# Editing a nanobody against a Bacillus ribosomal-protein-serine acetyltransferase

Target, ribosomal-protein-serine acetyltransferase from Bacillus (possibly a single domain): MTFQHRIGNIGYWIGEDAQGQGIVTKTVKCMTFAFAPEVDGFEIFCPVGHVRSERVAMKAGFQLDPNYQPKPAAAFLLKRYIRKLNH

Starting nanobody, numbered sequentially along the chain: QVQLVESGGGLVQPGGSLRLSCAASGFTISTSLMGWFRQDPGKEREFVAALQGLVGVIAYADSVKGRFTISRDNAKNTLYLQMNNPKPEDTAVYYCARRVVTDTGGVLETETYWGQGTQVTVSS

A model of the two together, with the target as the first chain:
Amino acid sequence: MTFQHRIGNIGYWIGEDAQGQGIVTKTVKCMTFAFAPEVDGFEIFCPVGHVRSERVAMKAGFQLDPNYQPKPAAAFLLKRYIRKLNH
Amino acid sequence: QVQLVESGGGLVQPGGSLRLSCAASGFTISTSLMGWFRQDPGKEREFVAALQGLVGVIAYADSVKGRFTISRDNAKNTLYLQMNNPKPEDTAVYYCARRVVTDTGGVLETETYWGQGTQVTVSS
């Protein structure tokens, strides 16, 4: 059993228009495809209540991590979305 | 012809800072998928950070998140890696890269253009 995890942490900003959301989703998919050979998975942290950010993560194939607990010093309440890669 | 030229490497003490630069030519970084990688001799190249300039999507390896910052200057066509609070394990040759993802008939392929690298040494 391997305990290695090389996780890419993805961040993004979504503009107010609907076109911005679709382009961000496509870009996240493209980035995960392009950098898959060098990582074991990706993660996205979305602020609670940031529906557009969560929608991007879900459309890009990420799943909500139900076991994630926010860090005690966190400035915001966050949800963690993860996508593990099968190499 | 695509060229990537890294600079700014050198010796840095733990807890200090260093900024790497990657001057790009033959393409525009403002619309490109760019990355930083690092490698020790005899080991596989390790992902450090990536930026898609057009829409501002950024990725960091867990090992550098919160310490390193990828950024760009579109007017200078230059990519940066700001290395804050470096650790001895960050010692490596750092490479700038451009990745091109193409869709040919539904098949995605990746082509990568590499710089020649710049050495970063964090004293123990």

All structures and changes in binding described here were predicted by computation, not measured.

## Round 1: G53->V

Binder G53, in CDR2, had no steady contact with the target. The predicted outcome of G53->V was a gain of affinity, and the variant became the parent sequence.

The valine made no steady contact either. Nearby, binder V55 picked up target V24, while V101 lost target A34. Replacing a flexible glycine may have steadied the loop, but the contacts did not establish a cause.

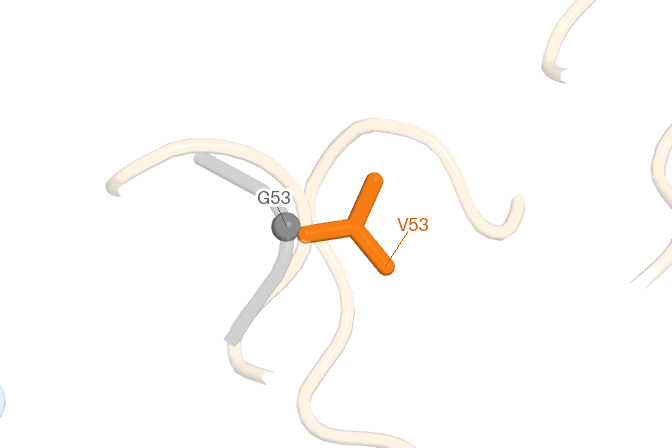
G53->V, with no target residue near enough to draw; close-ups show the old side chain in gray, the new one in orange and target residues in blue. Only one of the repeated predictions is pictured each time, with dashes for its possible hydrogen bonds; only those that persist from model to model count as bonds in the text.

## Round 2: T110->N

Binder T110, in CDR3, only grazed F33 and A34 on the target's helix. The T110->N variant probably bound far less strongly than the parent sequence.

No reliable binding pose emerged. Asparagine is more polar and lacks threonine's branched shape, which may have mattered to the loop, though such light contact hardly explained so large a loss.

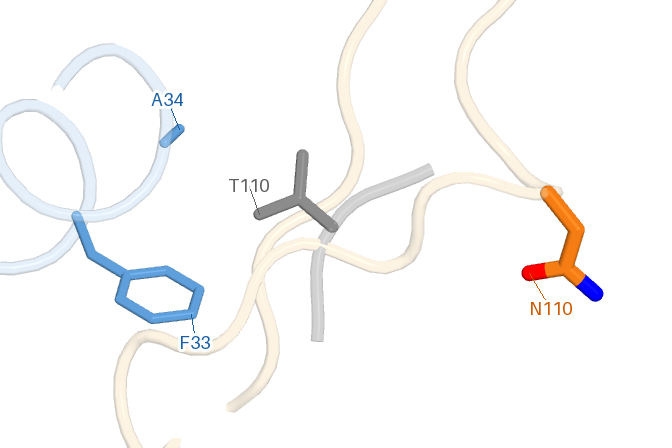
T110->N laid onto the parent's pose, beside target F33 and A34.

## Round 3: V55->W

Binder V55, in CDR2, rested on V24 and T27 of the target helix. In terms of binding, V55->W presumably made the nanobody inferior to the parent sequence.

Tryptophan touched I23 and T27 but not V24, and binder A50 lost target M31. The large ring may have fitted poorly and shifted CDR2.

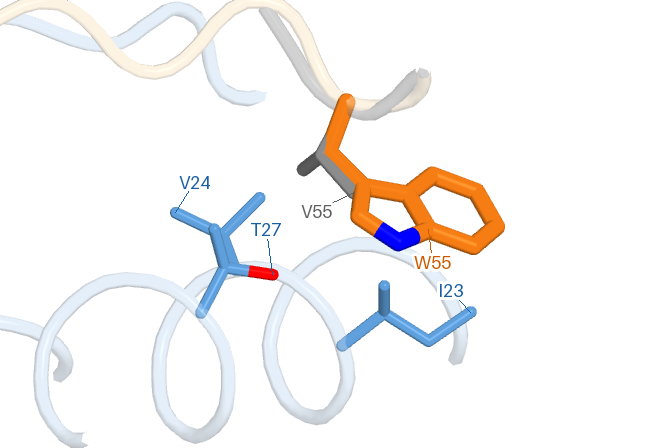
V55->W with target I23, V24 and T27.

## Round 4: R99->S

Binder R99, in CDR3, formed a salt bridge with target E38, hydrogen-bonded to the backbone of A34 and lay against F35. The R99->S variant's affinity was estimated to be far below that of the parent sequence.

The complex could not be modelled with confidence. Serine is short and neutral, so it probably could not replace the arginine's charge pairing or reach.

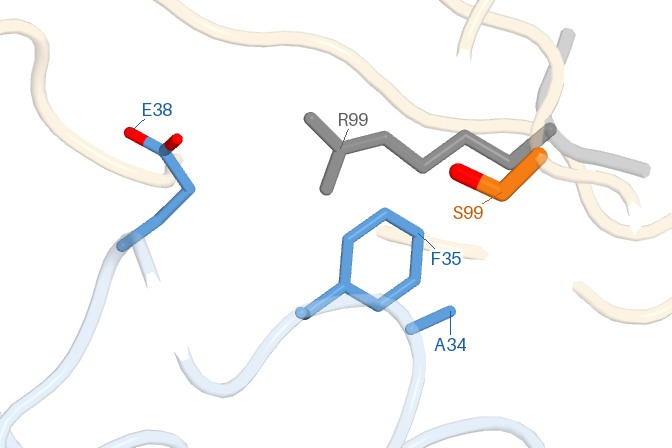
R99->S with target A34, F35 and E38.

## Round 5: L51->E

Binder L51, in CDR2, just brushed target M31. With L51->E, predicted affinity fell sharply relative to the parent sequence.

The variant had no dependable pose. This position usually faces a nanobody's core, so a charge here may have disturbed the support for CDR2.

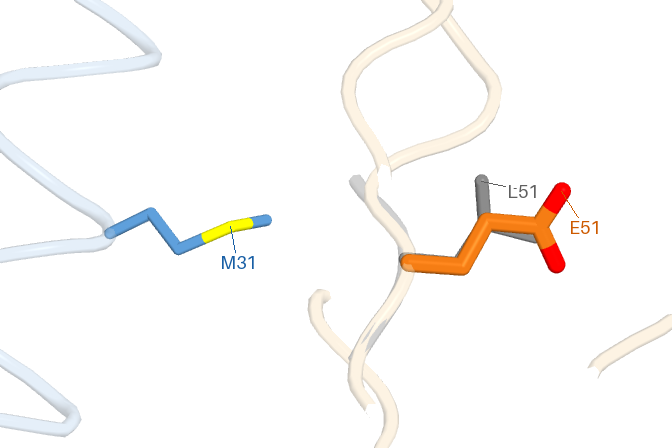
L51->E near target M31.

## Round 6: V57->T

Binder V57, in CDR2, sat against T27 and M31 of the target helix. The prediction for V57->T was a large loss of affinity.

Threonine kept both contacts. Binder V55 lost target V24, while F47 gained target E38 and A59 gained M31. Threonine is shaped like valine but has a hydroxyl in place of a methyl, so the likely cost was burying a polar group against a greasy surface.

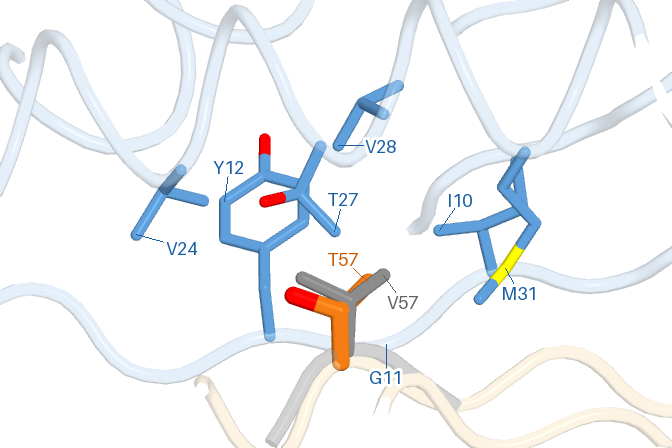
V57->T among target residues including V24, T27, V28 and M31.

## Round 7: A50->L

Binder A50, in CDR2, tucked against target M31 and F35. The A50->L variant probably bound much more weakly than the parent sequence.

No convincing pose was found. Leucine suits these hydrophobic neighbours chemically, so the trouble was probably a lack of room.

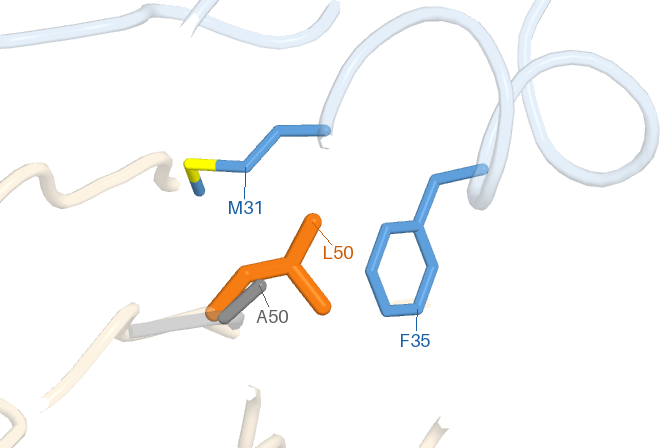
A50->L with target M31 and F35.

## Round 8: V55->H

Binder V55 still lay on target V24 and T27. For binding, V55->H presumably left the nanobody far inferior to the parent sequence.

Its placement on the target became uncertain. Histidine is both bulkier and more polar than valine. Together with the tryptophan result, this suggested that rings fitted badly here, and a polar ring especially so.

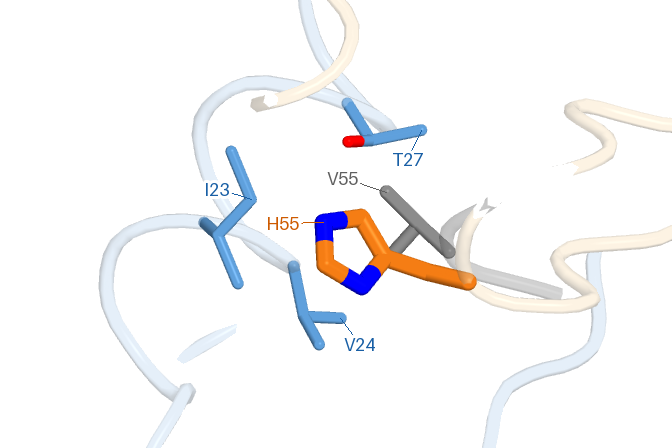
V55->H laid onto the parent's pose, with target I23, V24 and T27.

## Round 9: L108->I

Binder L108, in CDR3, leaned on target F33. The affinity of the L108->I variant was estimated to be lower than the parent sequence's.

Isoleucine still touched F33, while binder F47 gained target E38 and A50 lost M31. Branching closer to the backbone may have altered how the loop sat, though the contacts gave no clear explanation.

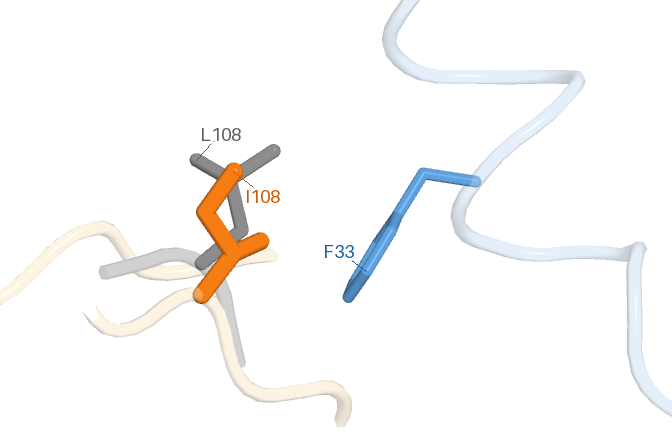
L108->I against target F33.

## Round 10: R99->E

Binder R99 engaged target A34 and F35 and paired with the charge of E38. For R99->E, computed affinity dropped steeply from that of the parent sequence.

No trustworthy pose resulted. Glutamate would be expected to repel E38, but neutral serine had also fared very badly, so losing the arginine's interactions was probably enough.

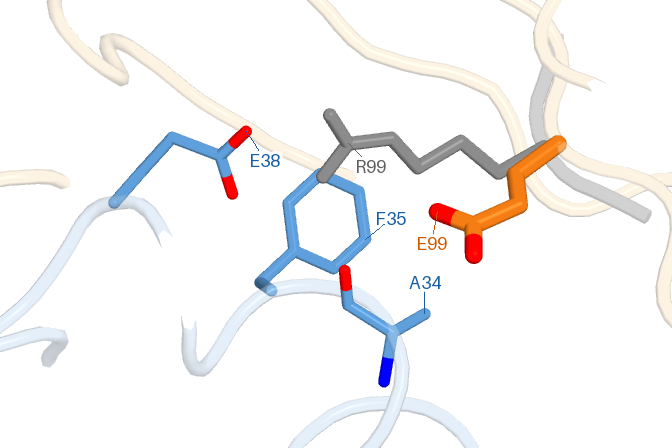
R99->E laid onto the parent's pose, with target A34, F35 and E38.

## Round 11: I58->W

Binder I58, in CDR2, made a backbone-to-backbone hydrogen bond with G11 on a target strand. The predicted outcome of I58->W was a gain of affinity, so it joined V53 in the parent sequence.

Tryptophan kept that bond and also lay against G11 and Y12. Binder G56 gained a backbone hydrogen bond with target W13, L33 gained contact with M31, and V101 regained A34. Glycine leaves a strand's surface exposed, and covering it with a flat ring probably reinforced the backbone pairing.

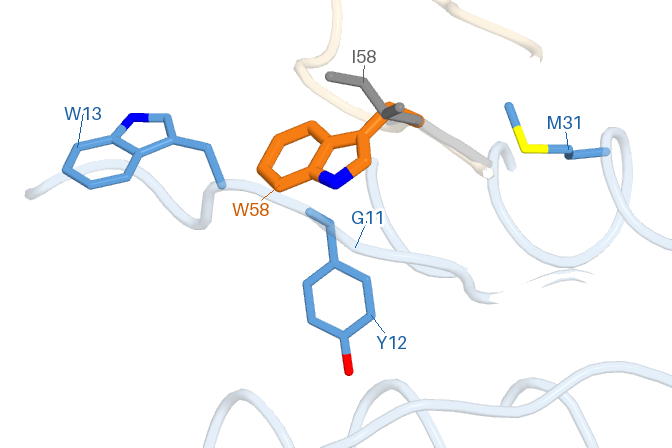
I58->W with target G11, Y12, W13 and M31.

## Round 12: V101->E

Binder V101, in CDR3, nestled against C30, F33 and A34 of the target helix. The V101->E variant probably bound far less tightly than the parent sequence.

Glutamate still touched C30 and F33 but lost A34. This nonpolar patch offered no partner for a charge, so stripping water from the carboxylate was likely costly.

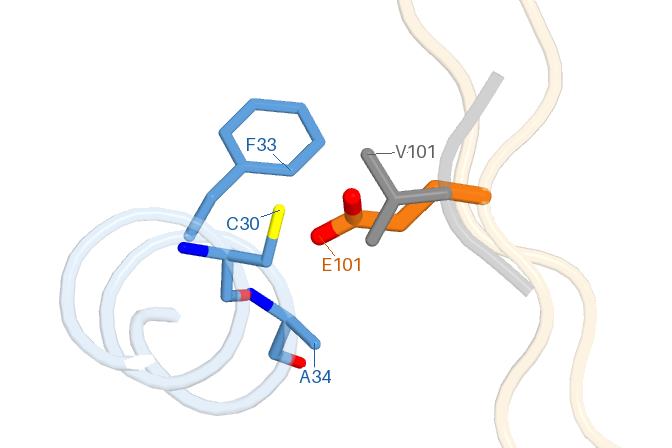
V101->E with target C30, F33 and A34.

## Round 13: W58->D

Binder W58 covered target G11 and Y12 and shared a backbone hydrogen bond with G11. W58->D presumably made the nanobody a poorer binder than the parent sequence.

Aspartate kept the backbone bond and added another hydrogen bond to G11's backbone, but the ring's packing disappeared. So did the G56 bond to target W13, L33's contact with target M31 and V57's with target V28. An extra hydrogen bond apparently could not make up for the lost coverage.

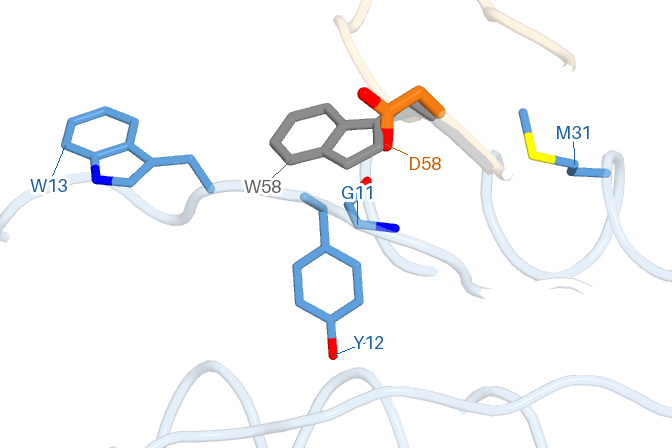
W58->D with target G11, Y12, W13 and M31.

## Round 14: A59->M

Binder A59, in CDR2, touched only target I10. The A59->M variant's affinity was estimated to be higher than that of the parent sequence, and the edit was carried forward with V53 and W58.

Methionine reached G8, N9, I10 and F42 on the target's strands and M31 and F35 on its helix. Binder K65 gained a salt bridge with target E43, F47 traded target V39 for E38, and A50 lost M31. The long, flexible side chain probably filled a hydrophobic pocket that alanine had left mostly empty.

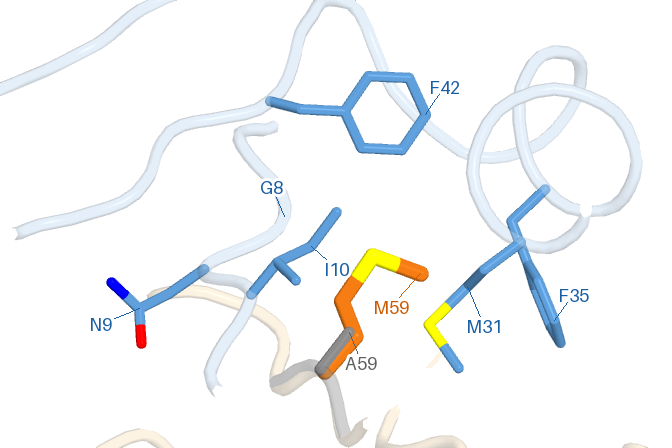
A59->M with target G8, N9, I10, M31, F35 and F42.

## Round 15: G56->S

In this parent sequence, binder G56 in CDR2 only skimmed target G11, Y12 and W13. With G56->S, predicted affinity stayed about level, and glycine was retained.

Serine made a backbone hydrogen bond with W13, while binder V57 lost target V28. These changes may have offset each other, and glycine had already made that bond in an earlier model.

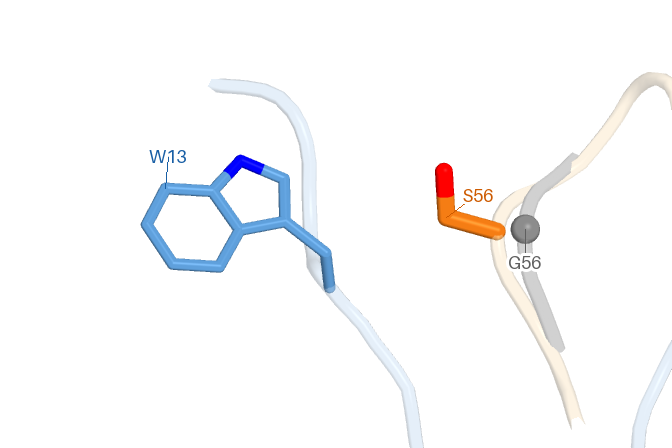
G56->S beside target W13.

## Round 16: V55->I

Binder V55 now contacted target I23, V24 and T27. The prediction for V55->I was essentially no change in affinity, so the parent sequence kept valine.

Isoleucine touched the same residues. Unlike the rings tried earlier, it preserved valine's branched, aliphatic character, which seemed to be what this spot suited.

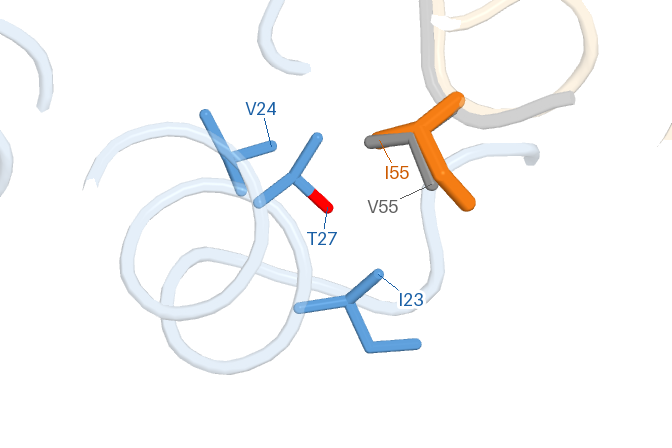
V55->I with target I23, V24 and T27.

## Round 17: W58->H

Binder W58 still lay over target G11 and Y12, with its backbone bonded to G11. The W58->H variant probably bound about as strongly as the parent sequence, which stayed unchanged.

Histidine kept the bond and the packing on G11 but lost Y12. Given the results with isoleucine and aspartate, a flat ring over G11 seemed to matter more than reaching Y12.

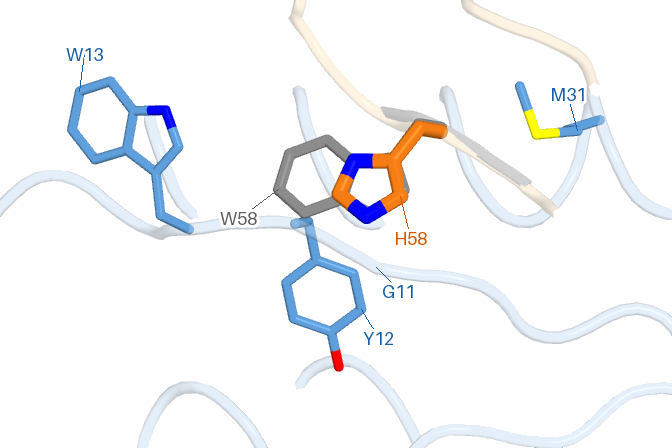
W58->H with target G11, Y12, W13 and M31.

## Round 18: L108->W

Binder L108 remained against target F33. For binding, L108->W presumably put the nanobody on par with the parent sequence, and leucine stayed.

Tryptophan touched K29 and C30 as well as F33, with no predicted benefit. Since it was tolerated and isoleucine had done worse, shape near the backbone may have mattered more than size.

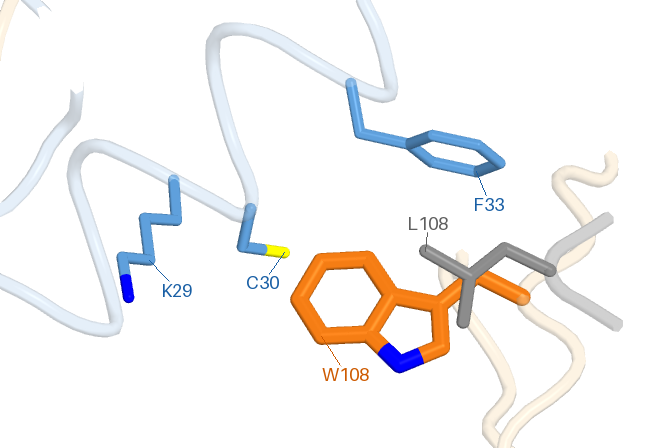
L108->W with target K29, C30 and F33.

## The resulting design

The best design was G53->V/I58->W/A59->M, with a confidently modelled interface and a predicted affinity far above the starting nanobody's.

Final sequence: QVQLVESGGGLVQPGGSLRLSCAASGFTISTSLMGWFRQDPGKEREFVAALQVLVGVWMYADSVKGRFTISRDNAKNTLYLQMNNPKPEDTAVYYCARRVVTDTGGVLETETYWGQGTQVTVSS

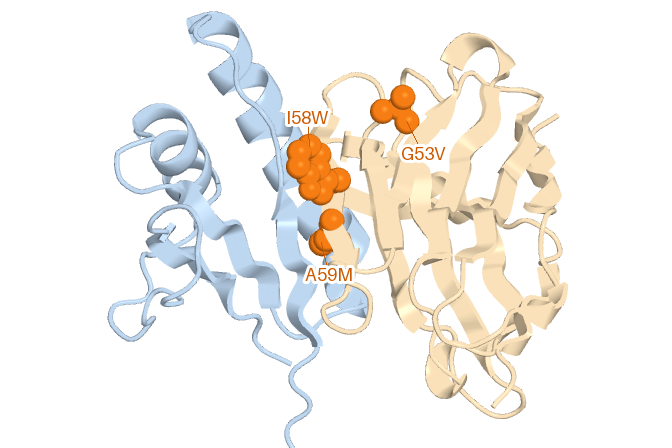
The final complex, with the target in pale blue, the binder in pale orange and the side chains changed from the start as orange spheres.

## What this target wants from a binder

The predictions favored a binder that paired with the target's strand while covering the hydrophobic face of its helix. Binder positions 58, 60 and 62 made backbone hydrogen bonds to target G11, N9 and I7. Position 58 did best with a ring, tryptophan or histidine, and methionine at 59 suited the space between strands and helix.

Along the helix, the models favored valine or isoleucine at binder position 55, valine at 57 and 101, a small residue at 50, and leucine or tryptophan at 108. Arginine at 99 appeared to be a key anchor beside target E38. Binder L33, F37 and F47 also surrounded target F35, though they were never varied. Away from the main contacts, valine at 53, leucine at 51 and threonine at 110 were preferred, perhaps for structural reasons.

The predictions argued against polar or charged groups at binder positions 51, 57 and 101, rings at 55, bulk at 50, aspartate at 58, isoleucine at 108, asparagine at 110 and giving up R99. Extra contacts alone did not ensure a predicted gain; they seemed to help when the side chain matched both the chemistry and the space available.